# Editing an antibody Fv against diphthamide biosynthesis protein 3

The binder covered an acidic, aromatic surface of mammalian diphthamide biosynthesis protein 3, formed by several strands, a short helical turn and nearby loops. All structures and binding effects here were computed, not measured, and may be mistaken.

Target: MAVFHDEVEIEDFQYDEDSETYFYPCPCGDNFSITKEDLENGEDVATCPSCSLIIKVIYDKDQFMCGETVPAPSTNKELVKC

Starting Fv: VH: QVQLQESGPGLVKPSETLSLTCTVSGGSISKWPMAWGWIRQPPGKGLEWIGSIDYSRITTYNPSLKSRVTISVDTSKNQFSLKMNSMTAADTAVYYCARQVLFPRKGSSGWKLGQMKYWGQGTLVTVSS VL: QSALTQPPSVSGAPGQRVAISCTGSSANINDDNDVHWYQQLPRTAPKLLIYGNKQRLSGVPDRFSGSQSGTSASLVITGLQPEDEADYFCQSFDITSLSVVFGTGTKVTVL

Predicted complex (target, then binder):
């Protein structure tokens, strides 16, 4: 069972356009990070490269389902969107 | 979910001191790495940042207002407050509180204040005799 | 203290495109200090619309887009709708004065 240090809304992150990565300060002095691609794939865990802390990222997954979308189990004809 | 609510008098006499309080709910005012700001807006005009206080009680003020502004925290009530001395008619405005995140600056040891997702509803303060 | 410069007003018919400029300096608009955008409807608090130059909040229509280049930023509204009539403010952080700075504000009018 994962133990999250915190739950943080994506709108409280700082976005870096060059790396397409969202950052949030970590108590260890580094940053938690999660990529735009990770969010688009439904990931909700940001990690710190310098320590074992993790945070849960609170966001609207429908907003980030950009690009090619796998159909939901209840529909077979859902169009690819983004 | 963090919520903010301003409270205080709606009318202040010229030369007197404004005292406002912002009550925070749904989160701790001492939570790292949060900062808490005061912003004002004169009727029909733009937004002006007054100052912010962070989780460690370090304050930062708008240089144009610094000489007459004090921001403080009461952790037991989960509140932060604004005092502004020597009020004049030009200080008539809607006063908002808001929450920010304190970020490190890229490539330096400095810091910066981020975006404001959560705002109070605002309280009108009128300076009049 | 300096504000970020915005045009006082812009206007467009429904369905048209409007753009709002936000002009600052290297101390407040650069690769490290992003621009955020707020929408303010009459008699309400500002609402965060876009953060980090171009990141839309959940529920913000994709006809709103932001960009930043050099010491300037821009908010573009395409397919302008009557409900977009509001005041818009940009915001950044000035590293010289260690201050939050807002733009002068732009009233968007839908004709």
């Amino acid at each position: 069972m994962a133990v999250f240090h915190d739950e943080v809304e994506i709108e409280d992150f700082q976005y870096d356009e060059d790396s397409e990565t969202y950052f949030y300060p970590c108590p260890c002095g580094d940053n938690f990070s999660i990529t735009k691609e990770d969010l688009e794939n439904g990931e909700d865990v940001a990690t710190c490269p310098s320590c074992s802390l993790i945070i849960k990222v609170i966001y609207d997954k429908d907003q980030f389902m950009c690009g090619e979308t796998v159909p939901a189990p209840s529909t077979n004809k859902e169009l690819v969107k983004c | 979910q963090v919520q903010l609510q301003e409270s205080g008098p709606g009318l202040v006499k010229p030369s007197e001191t404004l005292s406002l309080t912002c009550t925070v709910s749904g989160g701790s005012i001492s939570k790292w790495p949060m900062a808490w700001g005061w912003i004002r807006q004169p009727p029909g005009k733009g937004l002006e940042w007054i100052g912010s206080i962070d989780y460690s009680r370090i304050t930062t003020y708008n240089p144009s207002l610094k000489s007459r502004v004090t921001i403080s925290v009461d952790t037991s009530k989960n509140q932060f407050s604004l005092k502004m001395n020597s009020m004049t008619a030009a200080d008539t405005a809607v006063y908002y509180c808001a929450r920010q995140v304190l970020f490190p600056r890229k490539g330096s040891s400095g810091w910066k204040l981020g975006q404001m997702k959560y705002w109070g509803q605002g309280t009108l303060v009128t300076v009049s005799s | 203290q300096s504000a970020l410069t915005q045009p006082p007003s812009v206007s467009g018919a429904p369905g048209q495109r409007v753009a709002i400029s936000c002009t600052g300096s290297s101390a407040n608009i650069n690769d490290d200090n992003d621009v955020h955008w707020y929408q303010q409807l009459p008699r309400t608090a500002p609402k965060l619309l876009i953060y980090g130059n171009k990141q839309r909040l959940s529920g913000v229509p994709d006809r709103f887009s932001g960009s930043q280049s050099g010491t300037s930023a821009s908010l573009v509204i395409t397919g302008l709708q009557p409900e977009d009539e509001a005041d818009y403010f940009c915001q950044s952080f000035d590293i010289t004065s260690l201050s939050v700075v807002f733009g002068t504000g732009t009233k968007v009018t839908v004709l």

HC and LC denote the binder's heavy and light chains, each numbered sequentially rather than by an antibody scheme. Each trial edited the incumbent, the best design so far, and was compared with it.

## Trial 1: HC R57->G

HC R57, in CDR-H2, had no lasting contact with the target. The variant came out level in the prediction, so the starting design stayed. Glycine made no contact either, which suggested that this side chain mattered little.

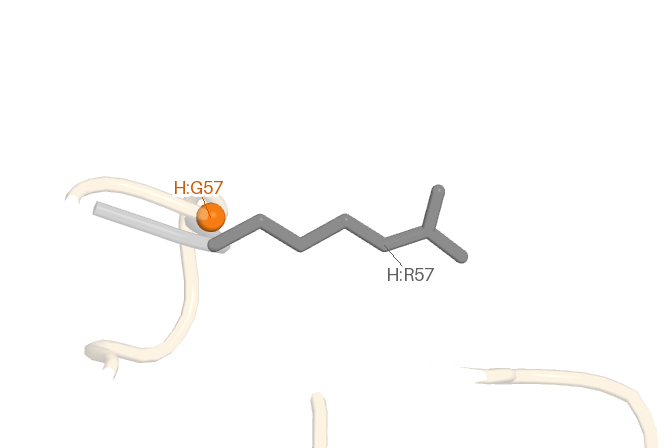
HC R57->G, with no target residue near enough to draw; close-ups show old side chains in gray, new ones in orange and target residues in blue. Each close-up shows one of several predicted models, with close polar atoms joined by dashes; the text goes by what most predictions agree on, which may be fewer bonds.

## Trial 2: HC F103->L / LC S58->G

HC F103, in CDR-H3, lay against target F13, Q14 and P25. LC S58, in CDR-L2, touched and hydrogen-bonded to target D60. The pair came out far behind in the prediction and was dropped.

Leucine kept target Q14 and P25 but lost F13, while the glycine backbone bonded to target E11 instead of D60. Contacts from HC V101 to target Y24 and LC R56 to target Q63 also vanished. Losing the flat ring, the hydroxyl or both could have been responsible.

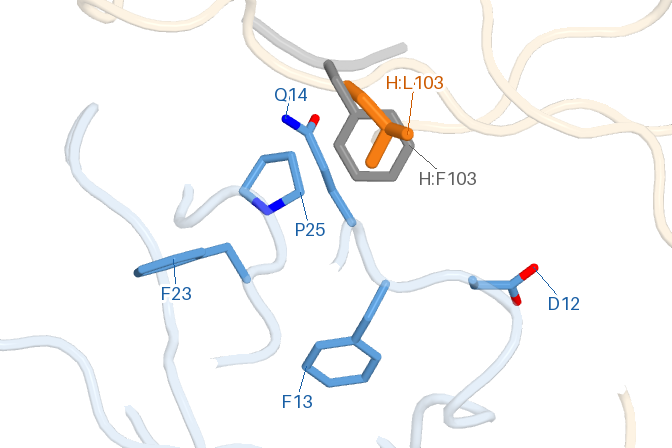
HC F103->L beside target D12, F13, Q14, F23 and P25.

## Trial 3: HC P33->A

HC P33, in CDR-H1, rested on target Y24 and P25. Alanine came out ahead in the prediction, and this variant became the incumbent.

HC A33 touched the same residues, but its neighbors gained hydrogen bonds: HC K31 to the backbone of target E7, and HC W32 to target Y24 and the P25 backbone. Removing proline's constraint probably let the loop settle, outweighing the loss of HC V101's contact with target Y24 and HC K106's salt bridge to target D16.

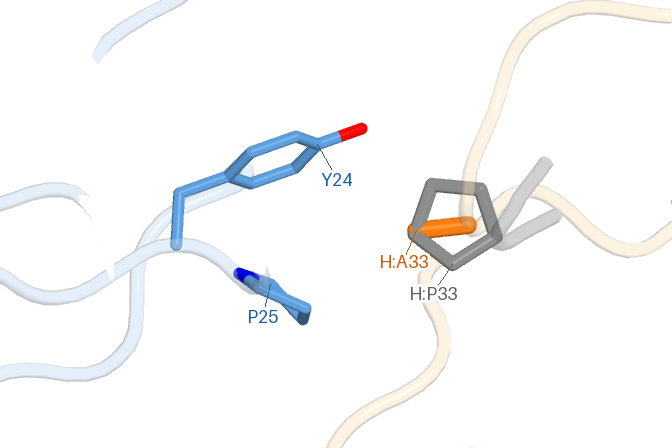
HC P33->A beside target Y24 and P25.

## Trial 4: HC Y118->D / LC R56->E / LC L57->I

HC Y118, ending CDR-H3, leaned on and hydrogen-bonded to target E9. In CDR-L2, the LC R56 backbone bonded to target Q63, and LC L57 touched target E11. In the prediction this set came out far behind, and it was discarded.

The variant could not be placed reliably on the target, so its contacts were unknown. An aspartate facing target E9 plausibly caused repulsion, though no edit was tested alone.

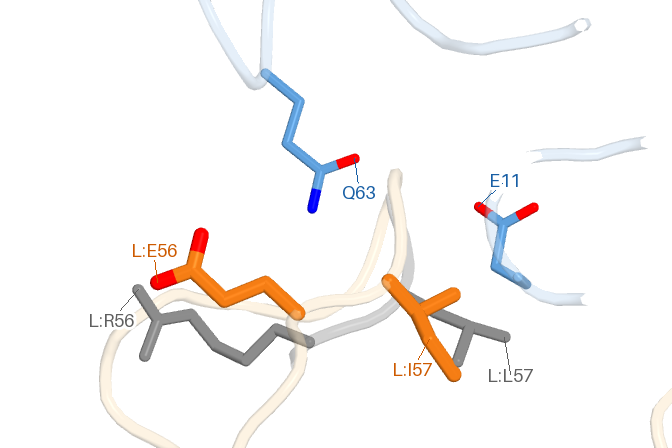
LC R56->E / LC L57->I, laid onto the earlier design's pose, with target E11 and Q63.

## Trial 5: HC M34->Y / HC Y118->K / LC Y51->Q

HC M34, in CDR-H1, touched target D12 and Y24, and HC Y118 held target E9. Framework residue LC Y51 lay on target E11 and bonded to the I10 backbone. The incumbent stayed, as the variant came out far behind in the prediction.

HC Y34 bonded to target D12 but left Y24, LC Q51 bonded to the target E11 backbone, and HC K118 only grazed target E9. HC F103 lost target F13 and P25, and HC A33 also lost P25. New polar contacts apparently could not replace the lost packing.

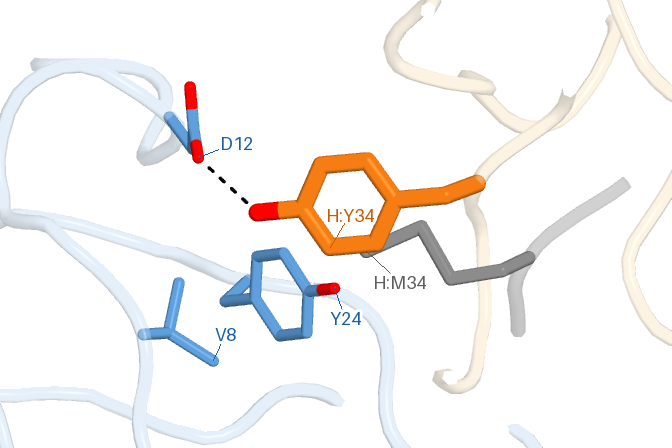
HC M34->Y with target V8, D12 and Y24.

## Trial 6: HC K117->G

HC K117, in CDR-H3, formed salt bridges with target E9 and E11 and lay along E11. Glycine came out behind in the prediction and was not kept.

It made no lasting contact, and HC P104 slipped off target P25. This single edit supported a role for the lysine, probably through its charge and reach, although glycine may also have loosened the loop.

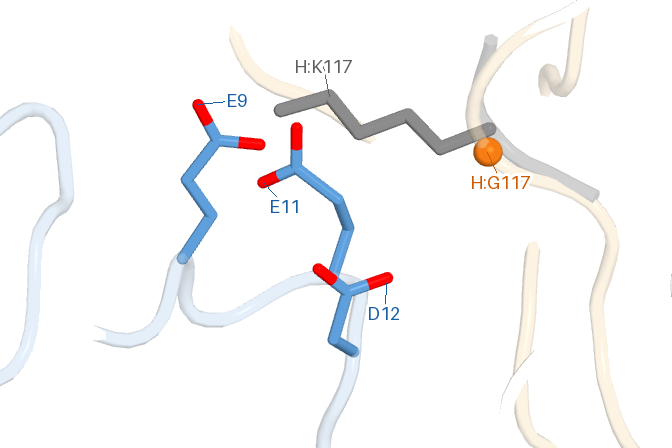
HC K117->G near target E9, E11 and D12.

## Trial 7: LC Q55->L / LC I95->D

LC Q55, in CDR-L2, sat against target Y15 and Y22 and hydrogen-bonded to Y22. LC I95, in CDR-L3, had no stable target contact. Together the edits came out ahead in the prediction, and both were carried forward.

Leucine kept both tyrosines without the hydrogen bond, while LC D95 stayed clear of the target. The LC D32 backbone gained a bond to target Q14, and LC S58 no longer packed against target D60. Leucine may have suited the aromatic rings better than an amide, but its share was not isolated.

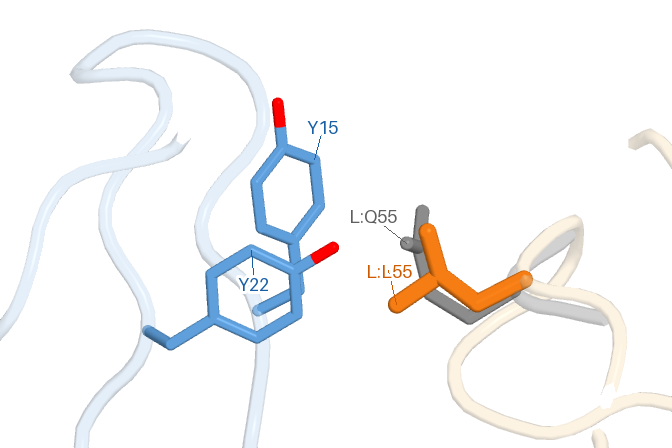
LC Q55->L against target Y15 and Y22.

## Trial 8: HC R57->G / HC F103->H / HC G114->T

HC F103 now touched target D12, F13, Q14 and P25. Neither HC R57 nor HC G114, in CDR-H3, had a steady contact. The prediction had this combination coming out ahead, making it the incumbent.

Histidine packed against target F13, Q14, Y24 and P25 and hydrogen-bonded to the D12 backbone; the other new residues made no lasting contact. HC A33 lost target P25, HC M34 lost D12, and LC D32 lost Q14. A flat ring that can also hydrogen-bond was a plausible source of the gain. HC R57->G had been neutral earlier, but threonine might have helped by shaping the loop.

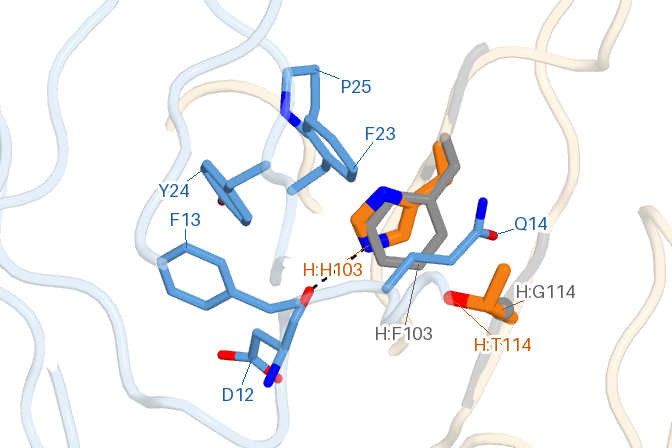
HC F103->H / HC G114->T with target D12, F13, Q14, F23, Y24 and P25.

## Trial 9: HC K112->P / LC L55->I

HC K112, in CDR-H3, hydrogen-bonded to target Q14, and LC L55 lay against target Y15 and Y22. This pair was rejected after coming out far behind in the prediction.

Proline lost the bond, while isoleucine still touched both tyrosines. The contacts alone hardly explained so large a drop; proline may have distorted CDR-H3, or isoleucine's branching may have fitted poorly.

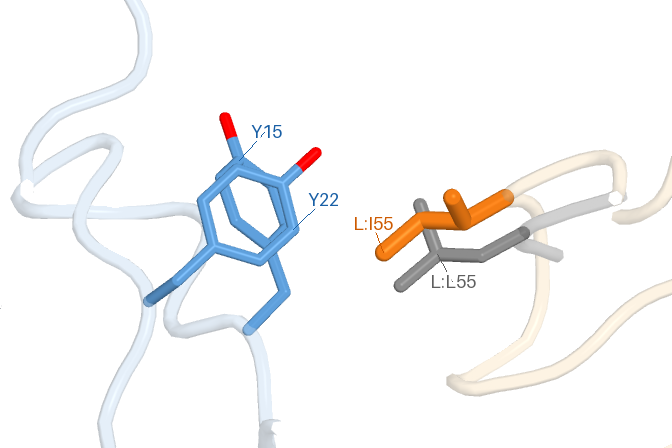
LC L55->I beside target Y15 and Y22.

## Trial 10: HC Y118->N / LC K54->S / LC L55->A

HC Y118 held target E9, LC K54 in CDR-L2 touched and formed a salt bridge with target E17, and LC L55 covered target Y15 and Y22. The variant came out behind in the prediction, leaving the incumbent in place.

Serine hydrogen-bonded to target E17, but asparagine and alanine lost their contacts, probably for lack of reach. HC M34 also left target Y24, and LC Y51 lost its bond to target I10.

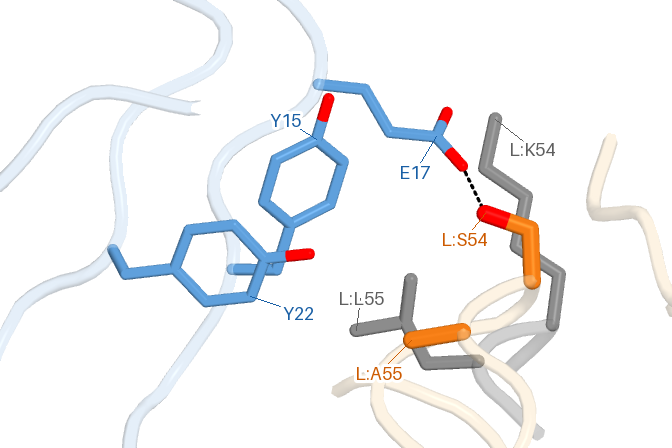
LC K54->S / LC L55->A with target Y15, E17 and Y22.

## Trial 11: HC K31->R / HC A33->L / LC D34->N

HC K31 formed a salt bridge with target D6 and bonded to the E7 backbone. HC A33 touched target Y24, and LC D34, in CDR-L1, brushed target Q14 and Y15. The set came out about even in the prediction and was not adopted.

Arginine reproduced lysine's contacts, leucine added target P25, and asparagine made no steady contact. HC R99 gained a salt bridge to target E9 and LC S58 regained packing on target D60, but HC W32 lost its hydrogen bonds and HC M34 lost target Y24. Gains and losses seemed to cancel.

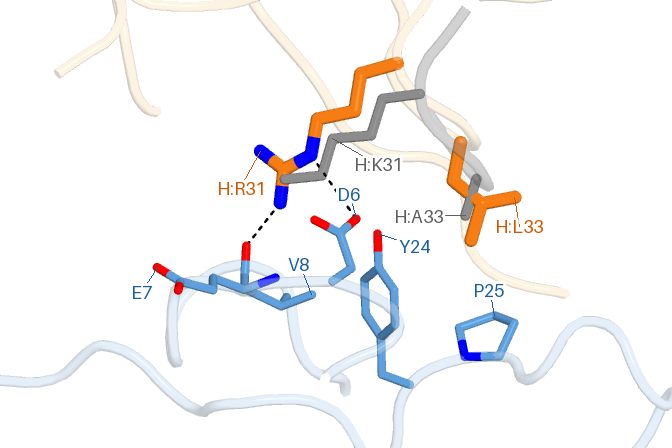
HC K31->R / HC A33->L with target D6, E7, V8, Y24 and P25.

## Trial 12: HC H103->V / LC K54->H

HC H103 bonded to the target D12 backbone and touched F13, Q14, Y24 and P25, while LC K54 paired with target E17. These edits came out behind in the prediction and were set aside.

LC H54 still touched target E17, now through a hydrogen bond, but valine merely brushed target Q14. HC M34 lost target Y24, and the bonds from HC K112 to target Q14 and HC Q115 to target F13 disappeared. Valine was probably too short for the space the ring had filled.

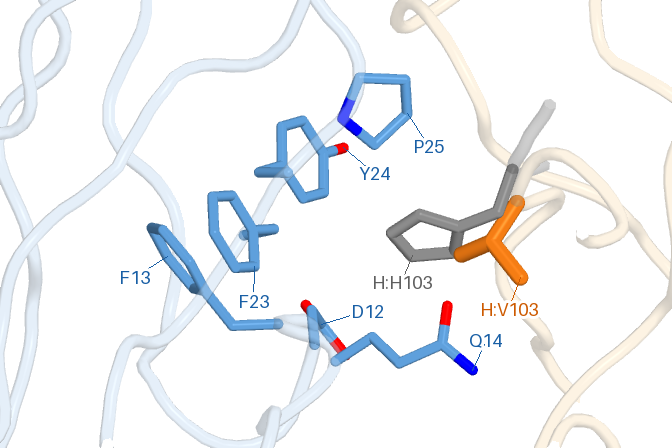
HC H103->V among target D12, F13, Q14, F23, Y24 and P25.

## Trial 13: LC R56->D

LC R56 bonded to target Q63 through its backbone. Despite the charge reversal, the variant came out level in the prediction, and the incumbent stayed.

Aspartate kept the bond, which needed no particular side chain. This hinted that LC R56->E had not been the main problem in trial 4.

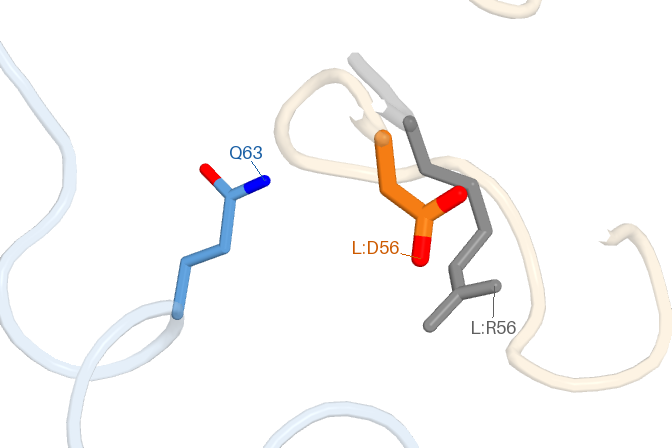
LC R56->D beside target Q63.

## Trial 14: HC V101->A / LC D34->I / LC Y51->M

HC V101, in CDR-H3, touched target D12, and LC D34 grazed target Q14 and Y15. LC Y51 lay on target E11 and bonded to the I10 backbone. In the prediction the trio came out behind, so none was kept.

Alanine retained target D12, isoleucine touched Q14, and methionine contacted E11, F13 and Y22 without bonding to I10. HC W32, M34 and R99 gained contacts with target Y24, D12 and E9 respectively, while LC L55 lost target Y15. The lost tyrosine bond may have mattered, but the contacts gave no clear explanation.

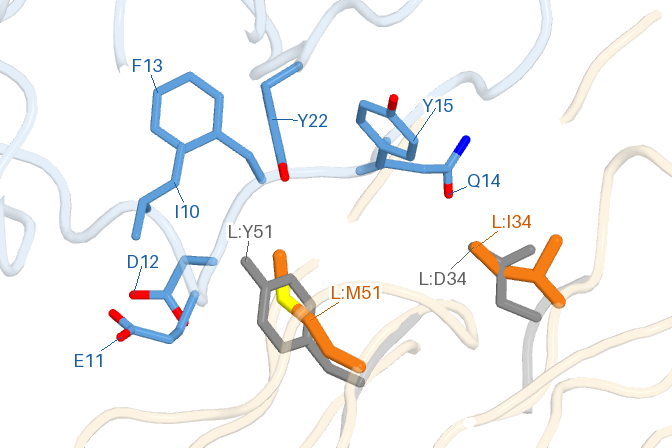
LC Y51->M / LC D34->I with target I10, E11, D12, F13, Q14, Y15 and Y22.

## Trial 15: LC K54->H

LC K54 lay against target E17 and formed a salt bridge with it. Histidine came out roughly even in the prediction, and lysine was retained.

LC H54 hydrogen-bonded to target E17 and touched both it and Y15, while LC L55 lost target Y22. The salt bridge thus appeared replaceable, pointing to HC H103->V as the likely cause of the setback in trial 12.

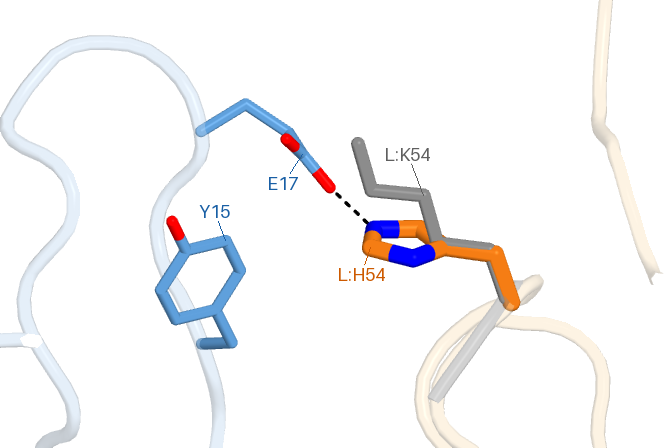
LC K54->H beside target Y15 and E17.

## The resulting design

The best design was the incumbent from trial 8, carrying HC P33->A / HC R57->G / HC F103->H / HC G114->T / LC Q55->L / LC I95->D. It came out far ahead of the start in the prediction, with a confidently modelled interface.

Final Fv: VH: QVQLQESGPGLVKPSETLSLTCTVSGGSISKWAMAWGWIRQPPGKGLEWIGSIDYSGITTYNPSLKSRVTISVDTSKNQFSLKMNSMTAADTAVYYCARQVLHPRKGSSGWKLTQMKYWGQGTLVTVSS VL: QSALTQPPSVSGAPGQRVAISCTGSSANINDDNDVHWYQQLPRTAPKLLIYGNKLRLSGVPDRFSGSQSGTSASLVITGLQPEDEADYFCQSFDDTSLSVVFGTGTKVTVL

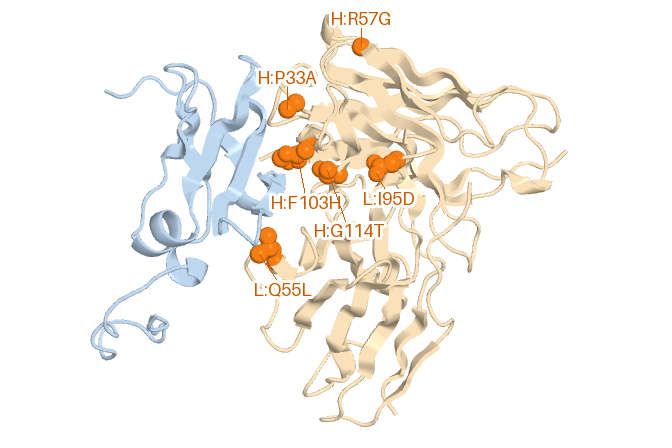
The whole final complex, with the target pale blue, the binder pale orange and side chains that differ from the start as orange spheres.

## What this target wants from a binder

The predictions favored long basic side chains facing the acidic patch. HC K117, between target E9 and E11, had the most direct support. HC R99 paired with target D12, and either lysine or arginine at HC 31 reached target D6.

Around target F13, Q14, Y24 and P25, they favored a ring at HC 103, with histidine adding a backbone hydrogen bond. Alanine was preferred to proline at HC 33, beside HC W32 on target P25 to P27. Leucine at LC 55 suited target Y15 and Y22, while LC 54, LC 56 and HC 57 tolerated the single substitutions tried.

The predictions argued against removing the HC K117 side chain or placing an aliphatic residue at HC 103. Every variant that replaced HC Y118 or LC Y51 also fell behind, as did the one with proline at HC 112. Those edits always came with others, so keeping the original residues was a reasonable precaution rather than a demonstrated requirement.